# Substitutions in a minibinder against Mce-associated membrane protein

The target is Mce-associated membrane protein.

Target sequence: MRRGQLVTRVGLAVAALFCGAGAWTYADARTDDGLAHSRERDAVLDAGRHSLAVLTSLDASTRESAAKSVRAWRDTATGPLRTELARTESEAGASARGTVTEAAVTALDTRAGTAKLIATVRVEVTPEGAKARTTDRKRLEAVLSRTVDGTWKVRALSAVPVADQADEPEDAGDPEGEEKR

Starting binder sequence: QSDGDLLEFENVLLQISLQISPEARERALAEFRRQKPRPGRPFEFYFNGRDGNRYELILEIDPNHLSFDLRRR

Here is the predicted structure of the unmutated complex.
Amino acid sequence: MRRGQLVTRVGLAVAALFCGAGAWTYADARTDDGLAHSRERDAVLDAGRHSLAVLTSLDASTRESAAKSVRAWRDTATGPLRTELARTESEAGASARGTVTEAAVTALDTRAGTAKLIATVRVEVTPEGAKARTTDRKRLEAVLSRTVDGTWKVRALSAVPVADQADEPEDAGDPEGEEKR
Amino acid sequence: QSDGDLLEFENVLLQISLQISPEARERALAEFRRQKPRPGRPFEFYFNGRDGNRYELILEIDPNHLSFDLRRR
């Protein structure tokens, strides 16, 4: 049962990720077709992961590549976020590459076509003309809306704020277990 | 390198777009341009969020990276 059967442990890890999807699944799975709700949650998760990776990535090695990145941001966005992105200027500078390491849907209203997603994103920043890269981790909340063509796009992003008293000893080696909210 | 600092700051403002209103964003950009923040000196900006809370944005600029914290006041 030990060595050859550890595959079950992997399945439990995946299940834990889904169980951490928040109170939405706890709330009223029986008021509607739970399968349809689950499919839409998966669609939100997929769209959110893609959009956040795009929105945290910037290739600013040239002005042209920066402009392409900004256009890609606009393509993942809708509503207020897209309006803000219309004002964004493109210039060469430091580049960033965002990778979504964890994500969960924290709210989904299938009738209104709205959702919230929280994610941990690892961002690698390369200063202009530098060889050194720095890595930062951000926790982001995204508000998504379903557009008229049925796709989910990001209407707003929020960084998870540090709590007021929260100069909790961040020296604390920061166990990333800081999935606080 | 300082030429790209503004674009990086615009990306920071994107990442807090739920909290920061369009008017506050414009004020943040104007203040950033006016102060021309530099390494070793945090840029700080206060605003009232869309949710009614007050926030402090702290930006640290280093030769090798740019980072920020958003704090609820």
């Amino acid at each position: 049962m030990r060595r050859g059967q550890l595959v079950t442990r992997v399945g439990l890890a995946v299940a834990a990720l889904f169980c951490g999807a928040g109170a939405w699944t706890y709330a009223d799975a029986r008021t509607d077709d739970g399968l349809a709700h689950s499919r839409e949650r998966d669609a939100v998760l997929d769209a959110g992961r893609h959009s956040l990776a795009v929105l945290t990535s910037l290739d600013a090695s040239t002005r042209e590549s920066a402009a392409k990145s900004v256009r890609a941001w606009r393509d993942t966005a809708t509503g207020p976020l897209r309006t803000e992105l219309a004002r964004t200027e493109s210039e060469a500078g430091a580049s960033a590459r965002g990778t979504v390491t964890e994500a969960a849907v924290t709210a989904l209203d299938t009738r209104a076509g709205t959702a919230k997603l929280i994610a941990t994103v690892r961002v690698e920043v390369t200063p202009e003309g530098a060889k050194a890269r720095t890595t930062d981790r951000k926790r982001l909340e995204a508000v998504l809306s379903r557009t008229v063509d049925g796709t989910w796009k990001v209407r707003a992003l929020s960084a998870v704020p540090v709590a007021d008293q929260a100069d909790e000893p961040e020296d604390a080696g920061d166990p990333e277990g800081e999935e606080k909210r | 390198q300082s030429d790209g600092d503004l674009l990086e700051f615009e990306n920071v403002l994107l990442q807090i777009s739920l909290q920061i209103s369009p008017e506050a964003r414009e004020r943040a950009l104007a203040e950033f341009r006016r102060q021309k923040p530099r390494p070793g000196r945090p840029f700080e900006f206060y605003f009232n969020g869309r949710d009614g809370n007050r926030y402090e944005l702290i930006l640290e600029i280093d030769p090798n990276h740019l980072s920020f914290d958003l704090r609820r006041r």

All structures and outcomes here come from computational prediction, not from experiment.

## E26D

Predicted affinity after E26D stands below that of the starting sequence. The substitution shortens an acidic side chain in binder helix 2. Neither sequence docks reliably in the model, so contacts cannot explain the drop.

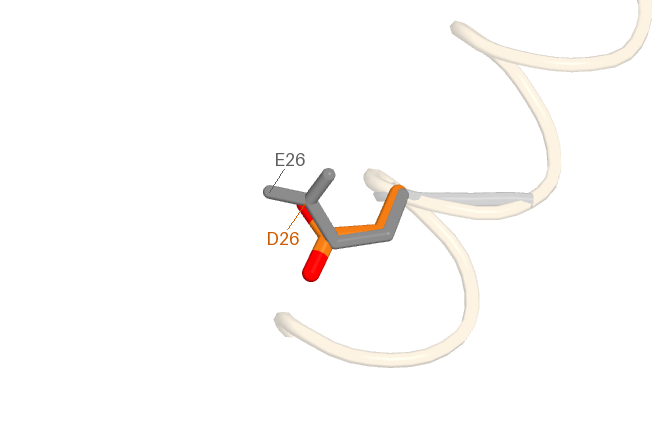
E26D, with the old binder laid onto the new pose, the old side chain gray and the new one orange; target residues, blue in other close-ups, are too distant to draw. In every panel, a dashed line is a polar contact in that particular model; only those that persist from model to model count as bonds in the text.

## L18F

In a word, the prediction for L18F is worse. An aromatic ring replaces leucine in binder helix 1, but placement on the target remains uncertain and no contact can be blamed.

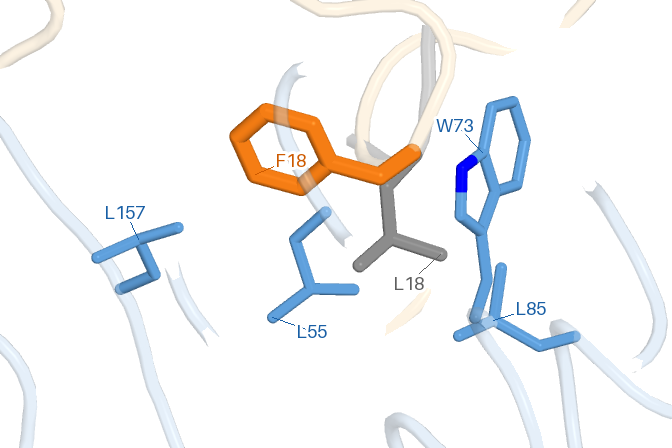
L18F, with the old binder overlaid on the new pose, near target L55, W73, L85 and L157.

## E10F

The binder bearing E10F is predicted to underperform the starting sequence. Exchanging this helix 1 charge for a large hydrophobic group still gives no dependable binding mode.

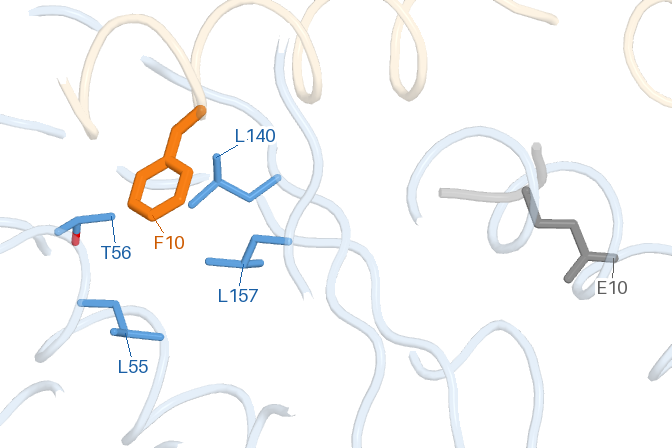
E10F, with the old binder overlaid on the new pose, near target L55, T56, L140 and L157.

## D3N+E8D

Computed affinity after D3N+E8D falls below that of the starting sequence. The mutant neutralizes a loop aspartate and shortens a helix 1 glutamate. Its pose is too uncertain to interpret, and the starting sequence remains the parent.

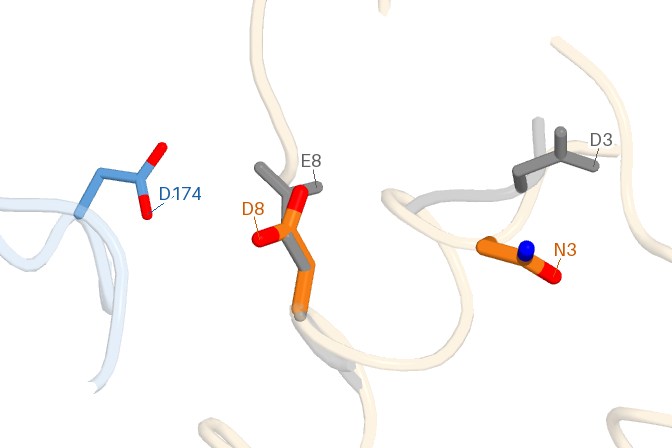
D3N+E8D, with the old binder overlaid on the new pose, near target D174.

## E10Q

The predicted verdict on E10Q is far better. The binder now adopts a defined pose, with Q10 in helix 1 grazing target R87, T88 and E89. Removing a negative charge near E89 may relieve repulsion. Because E10F also removes that charge yet fares worse, the size or polarity of glutamine probably matters too. This mutant becomes the parent sequence.

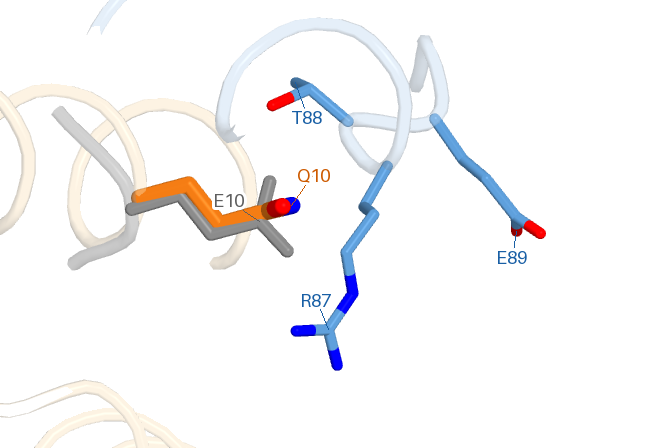
E10Q beside target R87, T88 and E89.

## N64S+R71V

The binder bearing N64S+R71V performs like the parent sequence in the model. Loop residue N64 only brushes target A132, R133 and T134, whereas S64 makes a backbone hydrogen bond to T134. In strand 3, R71V loses a salt bridge with target D164 and most of its packing against V162. The effects may cancel or may both be small. Neither substitution is kept.

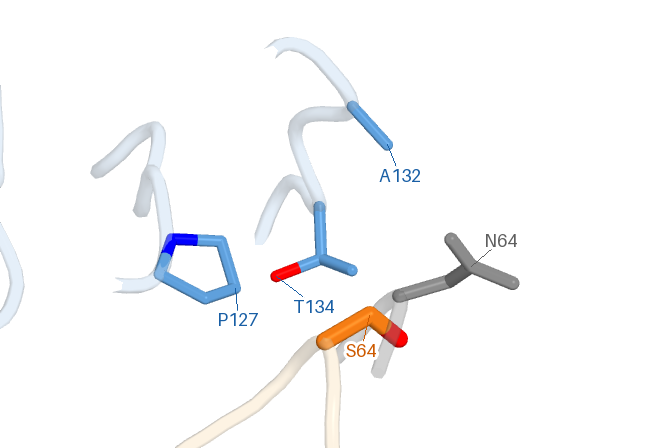
N64S beside target P127, A132 and T134.

## L6Y+F68W

Predicted affinity after L6Y+F68W stands above that of the parent sequence. In helix 1, L6 scarcely reaches target E91, while Y6 rests against both E89 and E91. In strand 3, W68 retains the packing of F68 on target K138 and A159 and adds a backbone hydrogen bond to K138. Elsewhere, binder Q10 gains a hydrogen bond to the target E89 backbone, and binder R33 forms salt bridges with E89 and E91. Neither substitution can be credited alone, and both are carried forward.

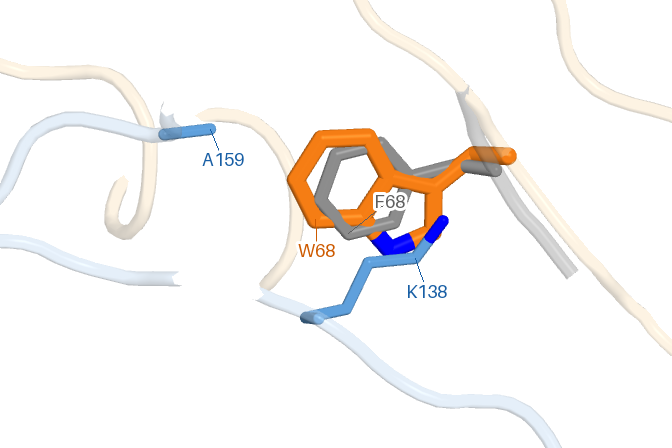
F68W beside target K138 and A159.

## N64D

The computed effect of N64D is, in a word, neutral. Both the amide and the acid lie against target A132, suggesting that this loop contact tolerates charge. A salt bridge between binder R73 and target D164 disappears without evident cost. The parent sequence is unchanged.

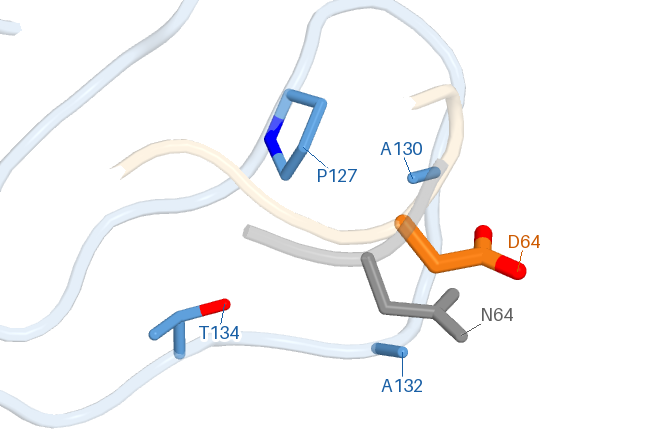
N64D beside target P127, A130, A132 and T134.

## E8F

The binder bearing E8F is predicted to outperform the parent sequence. E8 in helix 1 makes only glancing contact with target L58 and A96, whereas F8 packs against V125. This nonpolar patch probably suits a ring better than a carboxylate, which is costly to remove from water.

Binder L66 also gains contact with V125, and binder H65 hydrogen bonds to target T134. The gain comes despite binder D69 approaching the like-charged target D136 and binder R73 losing its salt bridge. E8F joins the parent sequence.

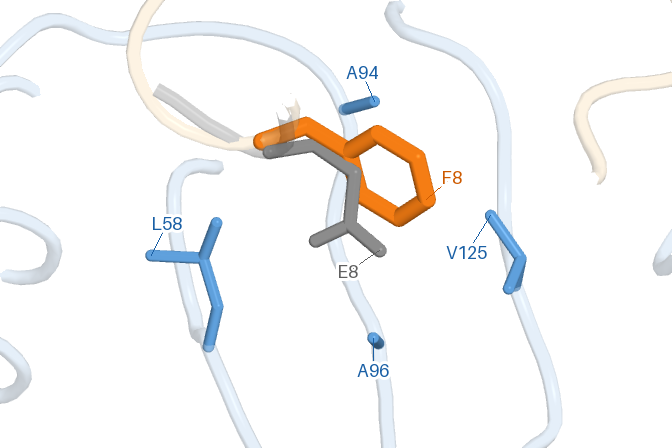
E8F among target L58, A94, A96 and V125.

## H65R+L66F

Modelled affinity after H65R+L66F is level with that of the parent sequence. In strand 3, F66 extends the leucine's packing from target V125 to A94 and P127 and keeps the backbone hydrogen bond to T134. R65, however, gives up the histidine's hydrogen bond and close packing with T134, and binder N64 leaves target A132. Gains and losses may balance, and the pair is not retained.

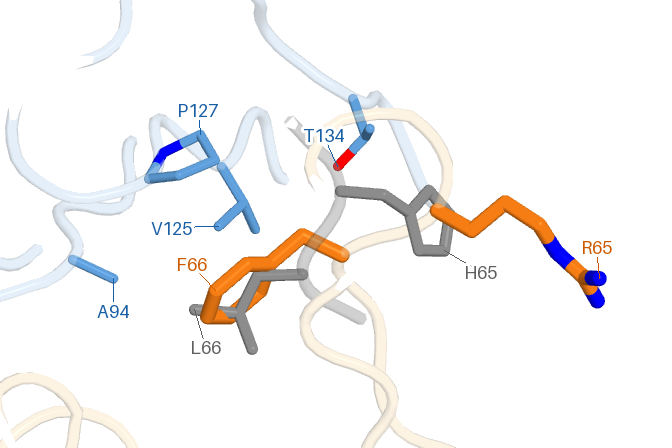
H65R+L66F beside target A94, V125, P127 and T134.

## L7Y+D69G

In short, L7Y+D69G is predicted to be far worse. L7 in helix 1 fills a largely hydrophobic pocket formed by target L58, A66, V70, W73 and S90. Y7 instead lies along E89, S90 and E91, perhaps because it is too large and polar to fit. In strand 3, D69G removes the possible repulsion from target D136, but also a salt bridge with K138 and packing on V162. Glycine may also loosen the strand.

Binder G4, Y6 and Q10 lose contacts with target A94, E91 and T88, respectively. New contacts from binder S2 to target E128 and binder Q15 to target T56 do not compensate. Either substitution could drive the decline, and both are dropped.

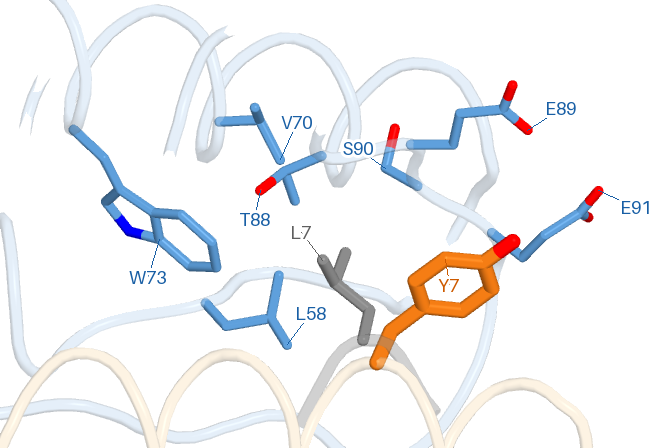
L7Y with target L58, V70, W73 and the T88 to E91 loop.

## R72L

The binder bearing R72L is computed to perform like the parent sequence. Both side chains pack from strand 3 against target P161, a contact that apparently needs no charge. Binder R71 gains a salt bridge with target D164, while binder R25 loses packing on target E84. R72 stays.

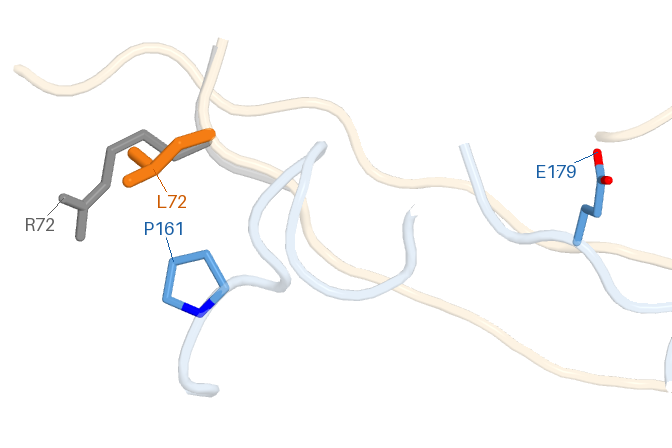
R72L beside target P161 and E179.

## F8Y

Predicted affinity after F8Y matches that of the parent sequence. Tyrosine preserves the contact with target V125 and also reaches A94. The shared ring seems to be the useful feature, with little contribution from the hydroxyl. F8 is retained.

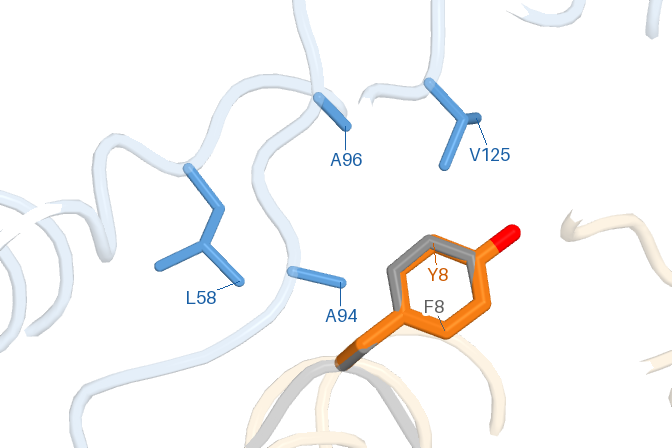
F8Y among target L58, A94, A96 and V125.

## H65L

One word sums up the prediction for H65L: neutral. Leucine still lies against target T134 but cannot make the histidine's hydrogen bond, and binder Q10 gains packing on target E89. The lost bond appears dispensable, although H65 remains in the parent sequence.

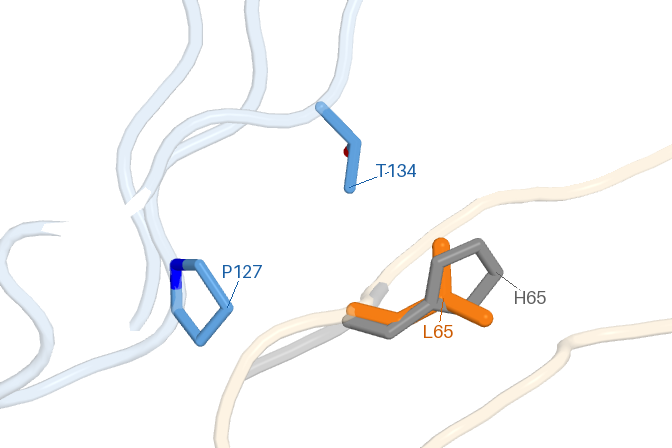
H65L beside target P127 and T134.

## N11V+L18F

The binder bearing N11V+L18F underperforms the parent sequence in the model. Both sites are in helix 1. V11 still contacts target W73 but lacks the amide that bonds to the L55 backbone, to which binder Q15 now bonds. F18 keeps the backbone hydrogen bond with target L157 and packing on A156, but loses the leucine's packing on L157 and S158.

Binder L7 also loses contact with target A66 and V70, and binder R25 its packing on E84. A poorer seating of the helix is plausible. L18F alone is also unfavorable, but in a binder with no reliable pose, so the cause here remains unassigned. Neither substitution is kept.

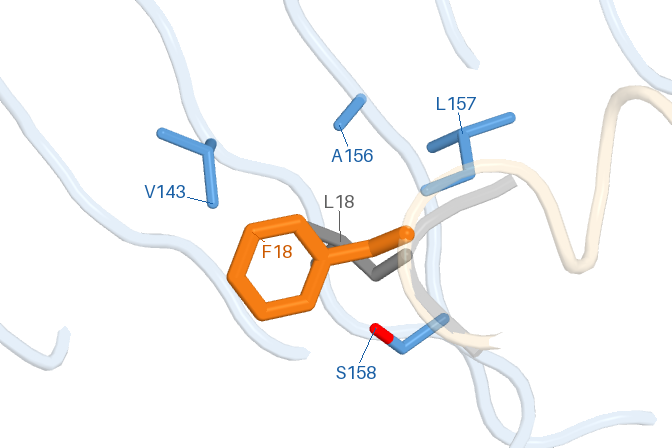
L18F beside target V143, A156, L157 and S158.

## Y6N

Computed affinity after Y6N stands level with that of the parent sequence. Asparagine merely skims target E91, giving up the ring's packing on E89 and E91. Binder Q10 loses its T88 contact and E89 backbone bond, and binder L7 loses target A66. The contacts do not explain why this costs so little. The result hints that F68W matters more in L6Y+F68W, without establishing it. Y6 stays.

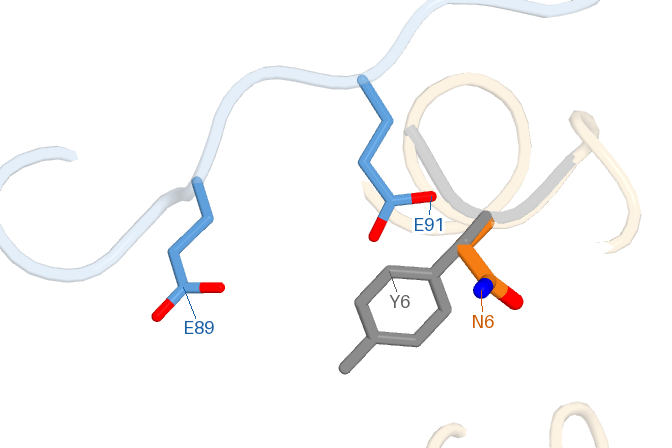
Y6N beside target E89 and E91.

## R73D

The predicted verdict on R73D is neutral. Neither residue at the binder's C terminus holds a stable contact with the target, which probably explains why charge reversal is tolerated. The substitution is not adopted.

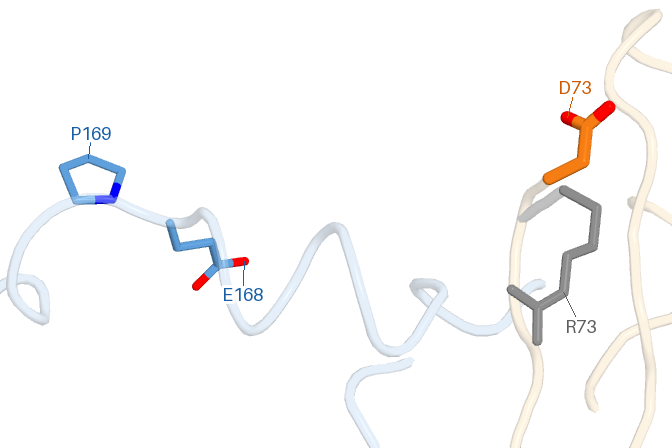
R73D near target E168 and P169.

## L6Y+E8F+E10Q+F68W

The best design carries these substitutions, has a confidently modelled interface and is predicted to bind far better than the starting sequence.

Final sequence: QSDGDYLFFQNVLLQISLQISPEARERALAEFRRQKPRPGRPFEFYFNGRDGNRYELILEIDPNHLSWDLRRR

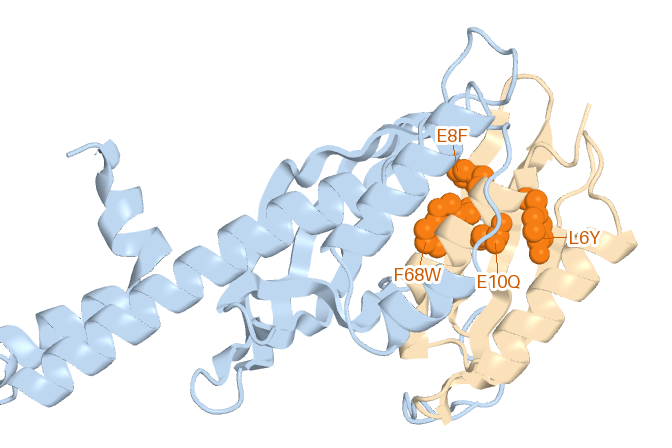
The whole complex, with the target pale blue, the binder pale orange and the side chains of L6Y+E8F+E10Q+F68W as orange spheres.

## What the predictions favor

The modelled interface rests mainly on binder helix 1 and strand 3. Single substitutions give the clearest preferences: neutral, polar glutamine at position 10, near target E89, and phenylalanine or tyrosine at position 8, against target V125. The favored helix also places L7 and L14 in the hydrophobic region around target W73, N11 at the L55 backbone, and L18 along A156 to S158.

In strand 3, the favored design has a hydrophobic residue at position 66, tryptophan at 68 and aspartate at 69, with backbone hydrogen bonds to target T134, K138 and V162. In helix 2, binder R25, E26 and R33 pair with the opposite charges of target E84, R87 and E89. Binder positions 6, 64, 65 and 71 to 73 tolerate the replacements tried.

The predictions disfavor acidic residues at binder positions 8 and 10 and, with less structural support, E10F, L18F and E26D. They also argue against N11V+L18F and especially L7Y+D69G, each of which puts a ring in place of a well-packed leucine while removing a polar contact.